# Side-chain swaps in a nanobody against a quinoa DUF4283 protein

The target is a DUF4283 domain-containing protein from Chenopodium quinoa.

Target sequence: MVFKQTPMWVRLLDVPLKKRSLEVMYDVGEFLGGFIEADESDPLGWRDSLRIKILVDINKPLRRGLFLAMGKNQSRWVDINYERLADF

Starting nanobody, numbered sequentially rather than by an antibody scheme: QVQLVESGGGLVQAGGSLRLSCAASGSTISNYVMGWYRQAPGKQRDFLAVISSSGVIQYADSVKGRFTISRDNAKNTAYLQMNSLKVEDTAVYYCAAYRSRSGRDEYWGQGTQVTVSS

Folding the sequences together gives this model.
Amino acid sequence: MVFKQTPMWVRLLDVPLKKRSLEVMYDVGEFLGGFIEADESDPLGWRDSLRIKILVDINKPLRRGLFLAMGKNQSRWVDINYERLADF
Amino acid sequence: QVQLVESGGGLVQAGGSLRLSCAASGSTISNYVMGWYRQAPGKQRDFLAVISSSGVIQYADSVKGRFTISRDNAKNTAYLQMNSLKVEDTAVYYCAAYRSRSGRDEYWGQGTQVTVSS
């Protein structure tokens, strides 16, 4: 039996500019299995999306998105795109 | 030290709605992850939803689309809006607060009973 977690880059799609912060990226990463780092080349996703590296448990289903609170009683769905899985 | 008190539970017909509140005292919740869980008799405690201090939210698949977690840091309160309730939602509902993302500073409320009748 092999227990494995693997580092993986993911993109957070359509995060509003006012919510693009290291705190949001860190919290997302921790909810997904463990935050490793944000992409230093575009740290606040100025081009189109936030990119973070996380630790993924390959034995569990991948979470396809999370909600982000935008204010009282409002939230927005944020899609999570996983870049290519490393061979296991 | 944080004390949590849930309210808003009760008896409701299937298809109905309830709003649970989790009032905190002893410290502000502004730096805590707030969560909702439930436990039916003879079953393990089930995760329902969490909201981080920065507003990142995760739901259990079983309640996504029906339940909405929120927080109001000015009132030191977290909420769970429960819509389209089903008989299988019958349980004791618990609020929790985690100071650290590691979960080491963990506080729980005493629970509030929700009963959904057909």
């Amino acid at each position: 039996m092999v227990f494995k977690q693997t580092p993986m880059w993911v993109r957070l799609l359509d995060v509003p500019l006012k919510k693009r912060s290291l705190e949001v990226m860190y919290d997302v990463g921790e909810f997904l299995g463990g935050f490793i780092e944000a992409d230093e080349s575009d740290p606040l996703g100025w081009r189109d999306s936030l990119r973070i590296k996380i630790l993924v448990d390959i034995n569990k289903p991948l979470r396809r998105g999370l909600f982000l609170a935008m204010g009282k009683n409002q939230s927005r769905w944020v899609d999570i795109n996983y870049e290519r899985l490393a061979d296991f | 030290q944080v004390q949590l008190v849930e309210s808003g539970g009760g008896l409701v017909q299937a298809g109905g709605s309830l709003r649970l509140s989790c009032a905190a005292s002893g410290s502000t919740i502004s730096n805590y992850v707030m969560g909702w869980y439930r436990q039916a008799p003879g079953k393990q405690r089930d995760f329902l939803a969490v909201i981080s201090s920065s507003g990142v939210i995760q739901y259990a698949d079983s309640v996504k689309g029906r339940f909405t977690i929120s927080r109001d840091n000015a009132k030191n309160t977290a909420y769970l809006q429960m819509n389209s309730l089903k008989v299988e939602d019958t349980a004791v509902y618990y609020c929790a607060a985690y100071r650290s993302r590691s979960g080491r500073d963990e506080y729980w409320g005493q629970g509030t009973q929700v009963t959904v009748s057909s």

All structures and binding outcomes here are computed predictions, not measurements.

## Q58I

The predicted call on Q58I is far better. In the binder's CDR2, Gln58 lies against the target's Arg63 and Leu66. Ile58 keeps Arg63 and trades Leu66 for Phe31, on a target helix, while the binder's Arg101 gains a salt bridge to the target's Glu30. A branched hydrocarbon probably suits the aromatic ring better than a polar amide does. This mutant becomes the running best.

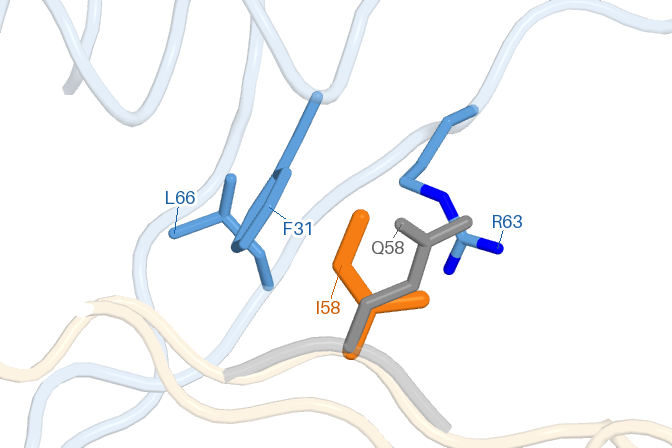
Q58I beside the target's Phe31, Arg63 and Leu66, with the old side chain gray, the new one orange and target residues blue. The close-ups each come from a single predicted structure, whose polar contacts are dashed; the text goes by what most predictions agree on, which may be fewer bonds.

## I57Y

I57Y leaves the nanobody a much weaker predicted binder. Ile57, in CDR2, forms a backbone hydrogen bond with Phe67 on a target strand and rests against Phe67 and Ala69. Tyr57 keeps these contacts, reaches Leu68 and hydrogen-bonds to Ser75. Meanwhile, the binder's Ile58 shifts from the target's Phe31 to Leu66. That shift may be costly, but the local contacts do not explain the decline. The swap is dropped.

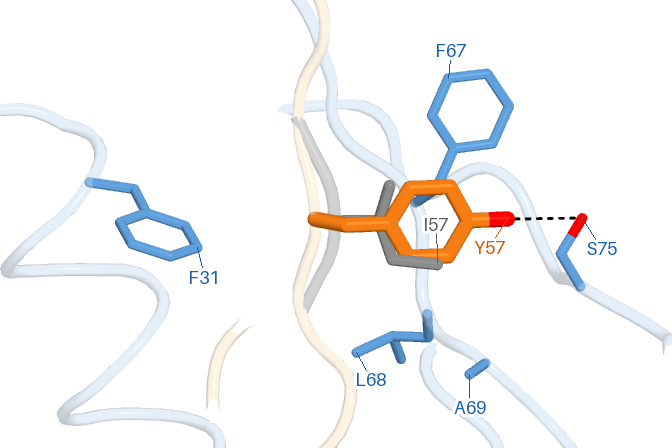
I57Y with the target's Phe31, Phe67, Leu68, Ala69 and Ser75.

## V56A and I58P

Relative to the running best, V56A with I58P makes a far poorer predicted binder, and the model cannot place it reliably. Val56, in CDR2, sits among the target's Val24, Asp27, Val28, Phe31, Leu66 and Leu68, where helix meets strand. Alanine would fill less of this largely hydrophobic site, and proline at 58 could distort the backbone beside the strand pairing. Either could be responsible, and neither is kept.

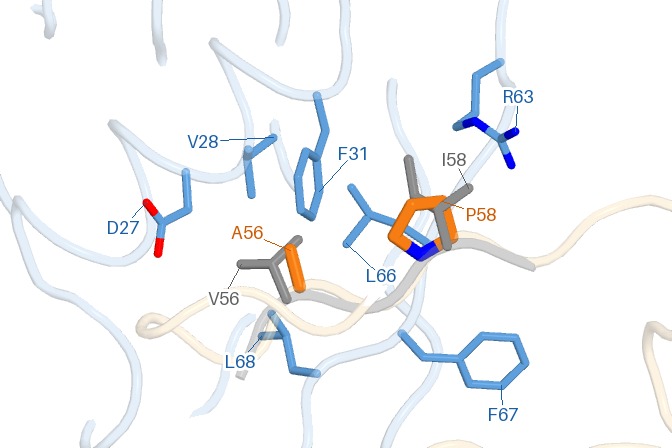
V56A and I58P laid onto the earlier pose, near target residues including Val28, Phe31, Arg63 and Leu66.

## V50L and I57G

For V50L with I57G, the predicted call is far worse, with no dependable docked structure. The binder's Val50, in CDR2, touches the target's Phe31, and a longer leucine may crowd that ring. Glycine at 57 removes the side chain covering the target's Phe67 and Ala69 and may loosen the paired backbone. The two effects cannot be separated, and both swaps are discarded.

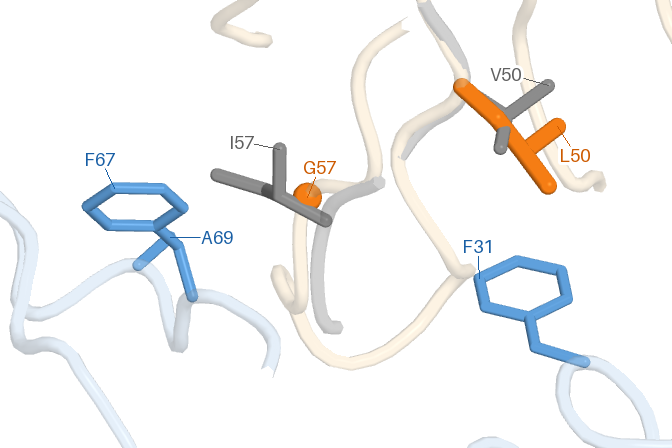
V50L and I57G laid onto the earlier pose, with the target's Phe31, Phe67 and Ala69.

## R101Y

R101Y leaves the nanobody a weaker binder in the prediction. Arg101, in CDR3, forms a salt bridge with Glu30 on the target helix. Tyr101 instead hydrogen-bonds to Asp27 and lies against Asp27, Glu30 and Phe31. In this background, the neutral ring apparently does not make up for the lost charge pair, so arginine stays.

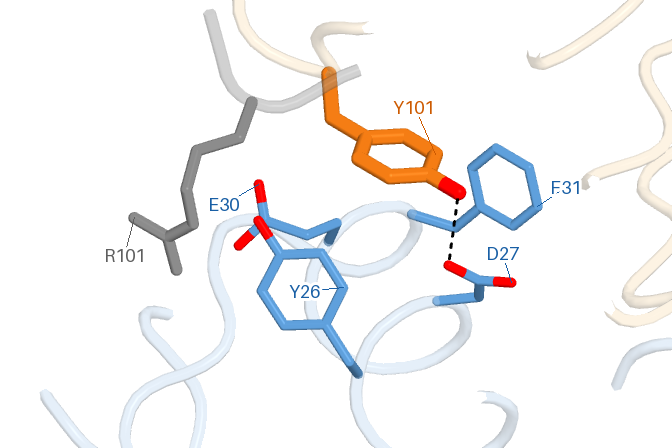
R101Y with the old binder laid onto the new pose, beside the target's Tyr26, Asp27, Glu30 and Phe31.

## V56A and I57F

Compared with the running best, V56A with I57F is predicted to bind far more poorly, and its position on the target is uncertain. Alanine again shrinks the binder side chain between the target's helix and strand, while phenylalanine puts a ring over Phe67 and Ala69. V56A is common to two poor mutants, but tyrosine at 57 also fares badly in this background, so the blame remains unassigned. Neither swap is kept.

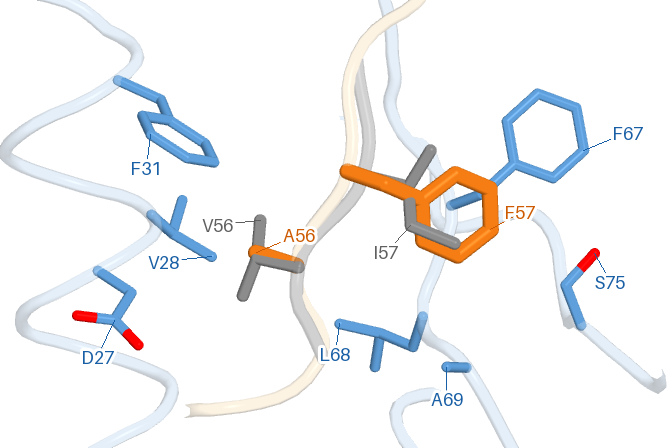
V56A and I57F laid onto the earlier pose, near target residues including Val28, Phe31, Phe67 and Ala69.

## I51Y and I57Y

The predicted call on I51Y with I57Y is better. As in the single mutant, Tyr57 keeps the backbone bond to the target's Phe67, covers Phe67 and Ala69, and hydrogen-bonds to Ser75. CDR2 position 51 only grazes the target's Ala69, whether it is isoleucine or tyrosine. The binder's Ile58 adds Leu66 without giving up Phe31, and its Tyr59 gains a backbone hydrogen bond to Arg63, although its Arg101 loses Glu30.

Since I57Y alone is far worse, Tyr51 makes the difference between the two mutants. Its own contact does not explain this, and it may act by shaping CDR2. Both swaps join the running best.

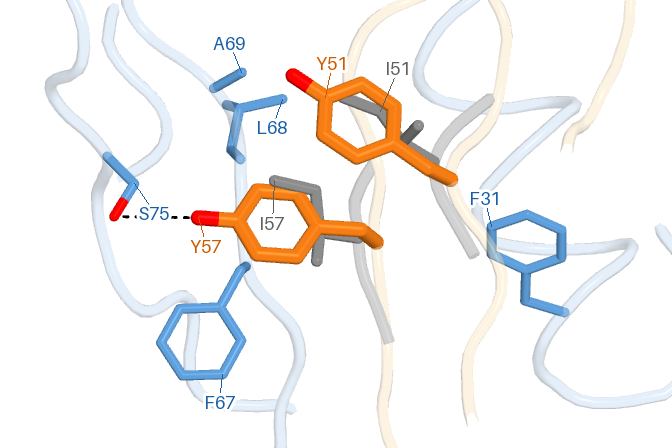
I51Y and I57Y with the target's Phe31, Phe67, Leu68, Ala69 and Ser75.

## Y51I and R101Y

Y51I with R101Y leaves a much weaker predicted binder, for which no trustworthy complex emerges. The binder's Arg101 now touches the target's Tyr26 and has no salt bridge to lose. Restoring Ile51 recreates the unfavorable pairing of Ile51 with Tyr57, which could account for the result, though Tyr101 may contribute. The running best is unchanged.

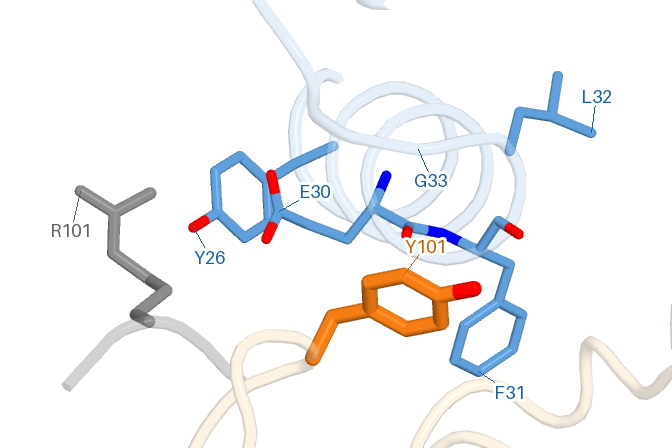
R101Y, from the mutant also carrying Y51I, laid onto the earlier pose near target residues including Tyr26, Glu30 and Phe31.

## G55L

Relative to the running best, G55L makes a far poorer predicted binder with no settled placement. Gly55, in CDR2, forms a backbone hydrogen bond with Ala69 on the target strand. Glycine allows tight approaches and backbone angles that are difficult for other residues, so leucine may collide with the target or strain the loop. Glycine stays.

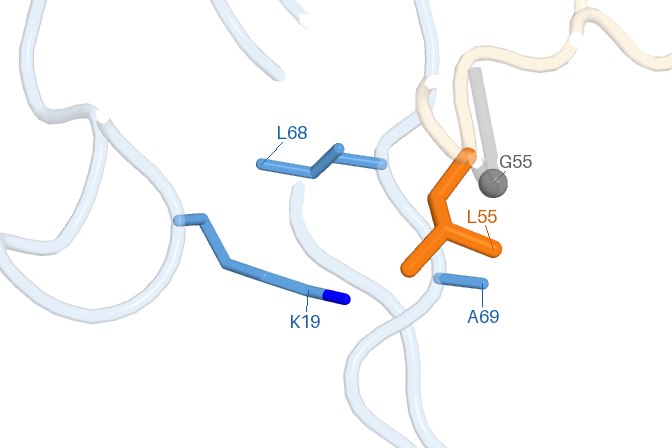
G55L laid onto the earlier pose, with the target's Lys19, Leu68 and Ala69.

## V33W and S54I

For V33W with S54I, the predicted call is far worse, and the binding geometry is unresolved. Val33, in CDR1, touches the target's Phe31, where tryptophan may be too bulky. Ser54, in CDR2, lies against the target's Glu23 and Val24 and hydrogen-bonds to Asp27, which an isoleucine side chain cannot do. Either change could disrupt the fit against the helix, and both are dropped.

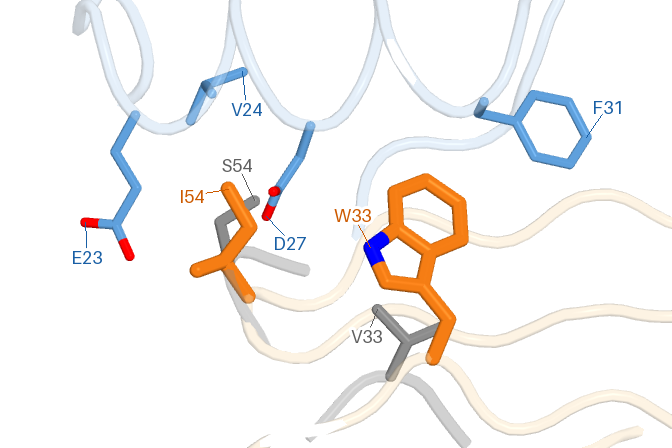
V33W and S54I with the target's Glu23, Val24, Asp27 and Phe31.

## Y51F and G55R

Y51F with G55R leaves the nanobody a much weaker predicted binder that the model cannot dock with confidence. Phenylalanine removes only the hydroxyl from a binder residue that scarcely meets the target. Arginine puts a long, charged side chain at the backbone link to the target's Ala69. Given the G55L result, losing glycine is the likelier cause, but Y51F is not tested alone. Neither is retained.

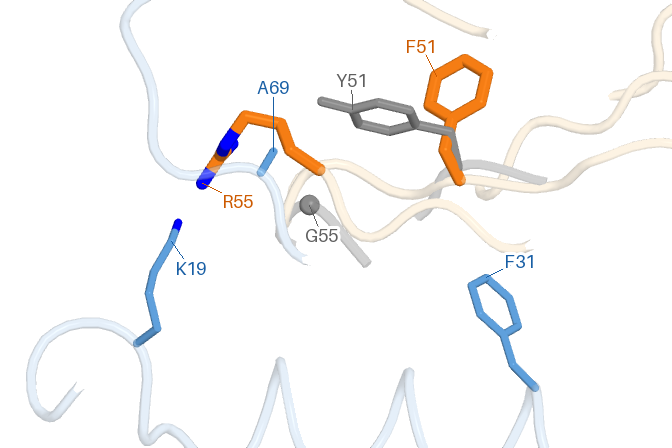
Y51F and G55R laid onto the earlier pose, with the target's Lys19, Phe31 and Ala69.

## V56I

Against the running best, V56I is predicted to bind the target far more poorly. The binder's Ile56 keeps valine's contacts with the target's Val24, Asp27, Val28, Phe31 and Leu66, and also reaches Leu68. No lost contact explains the drop. The site may already be full with valine, so that even one extra carbon strains the fit. Valine stays.

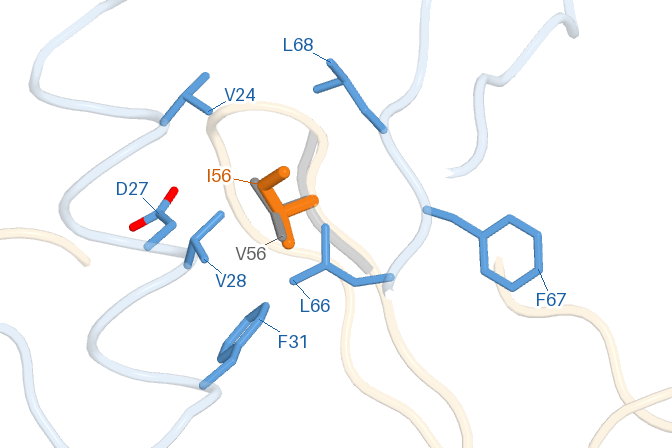
V56I among the target's Val24, Asp27, Val28, Phe31, Leu66, Phe67 and Leu68.

## S52N

The predicted call on S52N is far worse, with no reliable bound arrangement. Ser52, in CDR2, hydrogen-bonds to the target's Asp27 and sits against Asp27 and Phe31. Asparagine can also donate hydrogen bonds, so its greater size next to the helix is the more plausible problem. The swap is discarded.

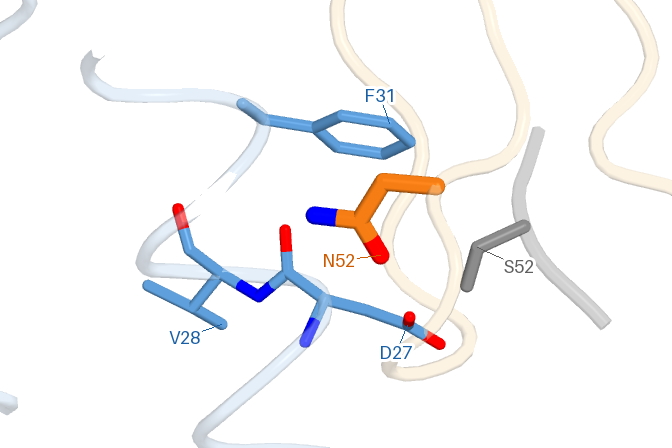
S52N laid onto the earlier pose, with the target's Asp27, Val28 and Phe31.

## V56I and I58L

V56I with I58L leaves a much weaker binder in the prediction. Ile56 again adds contact with the target's Leu68, and Leu58 meets the same target residues as Ile58: Phe31, Arg63 and Leu66. V56I alone is enough for a large drop, so this mutant shows only that leucine at 58 does not rescue it. Neither swap is carried forward.

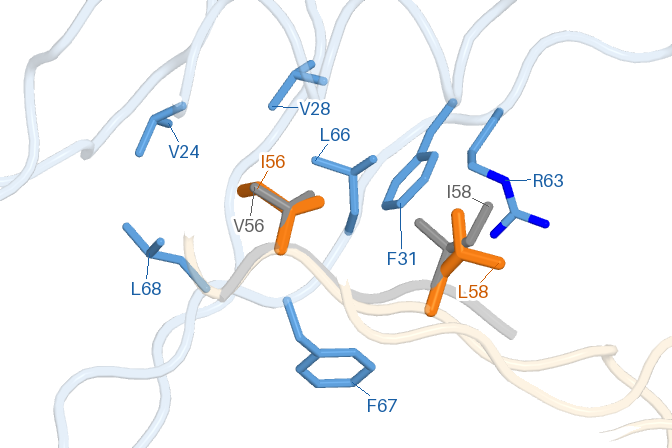
V56I and I58L near target residues including Val24, Val28, Phe31, Arg63, Leu66 and Leu68.

## S54L

Relative to the running best, S54L makes a far poorer predicted binder, and no convincing complex forms in the model. Leucine removes the binder hydroxyl that bonds to the target's Asp27 and adds hydrophobic bulk beside Glu23 and Val24. Together with the earlier mutant containing S54I, this suggests that the acidic helix surface favors a small polar residue here. Serine stays.

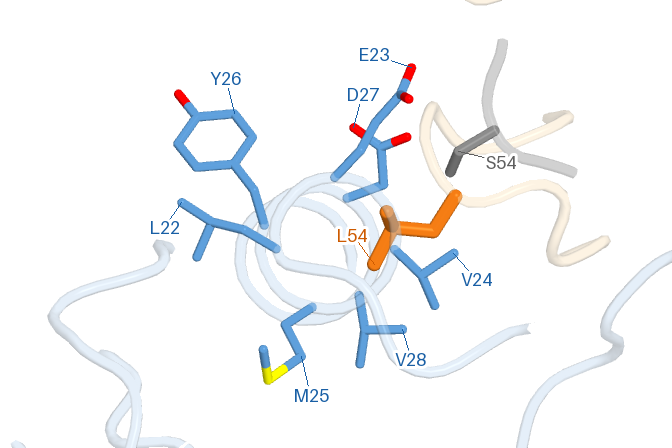
S54L laid onto the earlier pose, beside target residues including Glu23, Val24 and Asp27.

## V50Y and Y57M

For V50Y with Y57M, the predicted call is far worse. Tyr50 still touches the target's Phe31, but the binder's Val33, Ser52 and Val56 all lose that ring, suggesting that tyrosine displaces them. Met57 keeps the backbone bond to the target's Phe67 and gains Leu68, but loses Ser75 and its hydrogen bond.

The binder's Tyr51 moves closer to the target's Ala69 and its Ser54 gains a backbone hydrogen bond to Lys19, evidently without compensating. Either swap could cause the decline, and both are dropped.

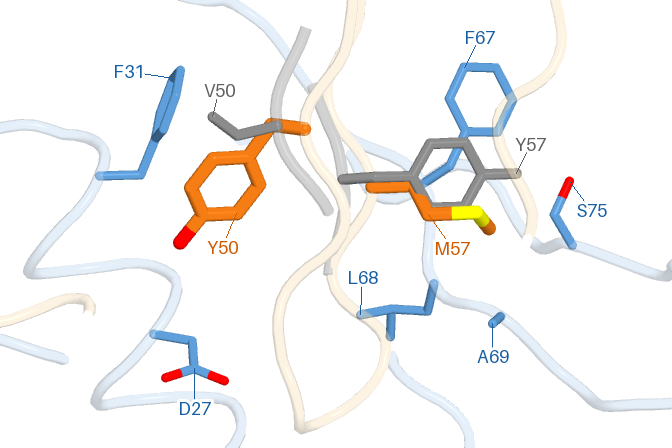
V50Y and Y57M with the target's Asp27, Phe31, Phe67, Leu68, Ala69 and Ser75.

## Y59I and R101Y

Y59I with R101Y leaves the nanobody a stronger predicted binder. In CDR3, position 101 moves from the target's Tyr26 to lie against Glu30 and Phe31, and the neighboring Ser102 gains backbone and side-chain hydrogen bonds to Glu30. In CDR2, Ile59 loses tyrosine's backbone bond to the target's Arg63 and only brushes Phe67. The binder's Ile58 also loses the target's Leu66, and its framework Lys64 loses Trp77.

The new CDR3 contacts are a plausible source of the gain, particularly as Arg101 here has no salt bridge to give up. However, both earlier mutants with R101Y fare worse, and Y59I is never tested alone, so the credit belongs to the pair. Both join the running best.

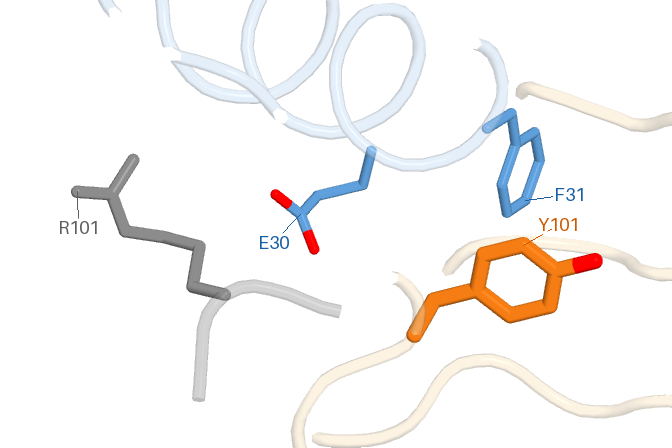
R101Y, from the mutant also carrying Y59I, with the old binder laid onto the new pose beside the target's Glu30 and Phe31.

## S52G

Relative to the running best, S52G makes a roughly equivalent predicted binder. Gly52 loses serine's hydrogen bond to the target's Asp27 and only skims Asp27 and Phe31. The binder's Ser53 gains a backbone hydrogen bond to Asp27, which may compensate. Alongside S52N, this suggests that small size matters more than the hydroxyl. Serine is retained.

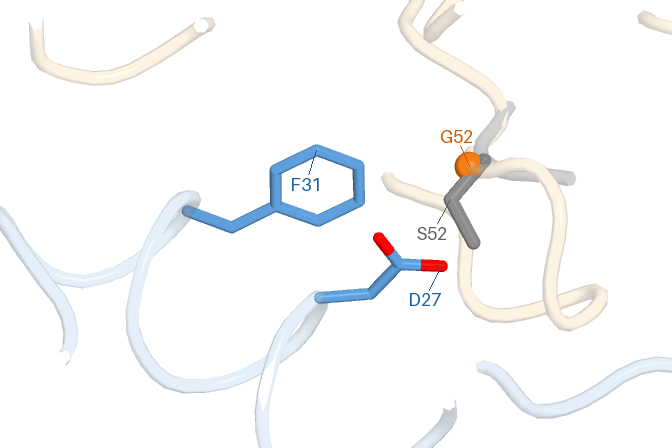
S52G with the target's Asp27 and Phe31.

## The final design and what the target favors

The best design carries I51Y, I57Y, Q58I, Y59I and R101Y. It is predicted to bind far better than the starting nanobody, with a confidently modelled interface.

Final sequence: QVQLVESGGGLVQAGGSLRLSCAASGSTISNYVMGWYRQAPGKQRDFLAVYSSSGVYIIADSVKGRFTISRDNAKNTAYLQMNSLKVEDTAVYYCAAYRSYSGRDEYWGQGTQVTVSS

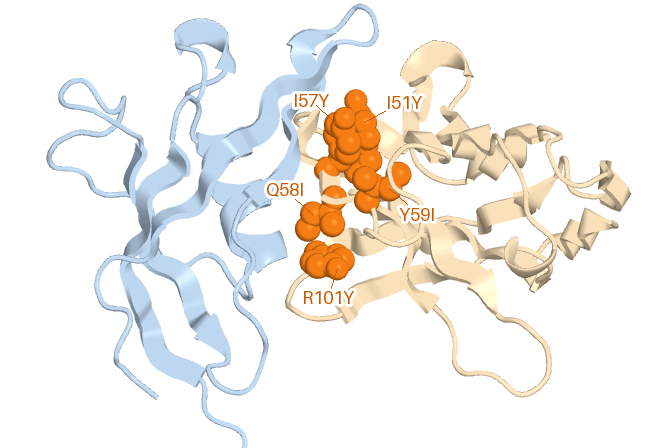
The final complex, with the target pale blue, the binder pale orange and side chains that differ from the start as orange spheres.

The predictions favor a binder whose CDR2 spans the target's helix and neighboring strand. Along the strand, binder residues Gly55 and Tyr57 pair through their backbones with Ala69 and Phe67. Position 55 appears to need glycine, and Tyr57, which also bonds to Ser75, is favored only in the company of Tyr51.

The target's Phe31 anchors a hydrophobic cluster formed by the binder's Val33, Val50, Val56, Ile58 and Tyr101. Valine is preferred at 56, and isoleucine is strongly preferred over glutamine at 58. The helix's acidic residues are met by hydrogen-bond donors: Asp27 by the binder's Ser52 and Ser54, and Glu30 by its Ser102. Glycine is tolerated at 52, and Tyr101 is favored as part of a pair with Ile59.

The predictions argue against added bulk at binder positions 52, 54, 55 and 56. Larger residues at 33 and 50, alanine at 56, glycine at 57 and proline at 58 are also suspect, though each is seen only alongside another swap. Close fit appears to matter more to this target than additional contact.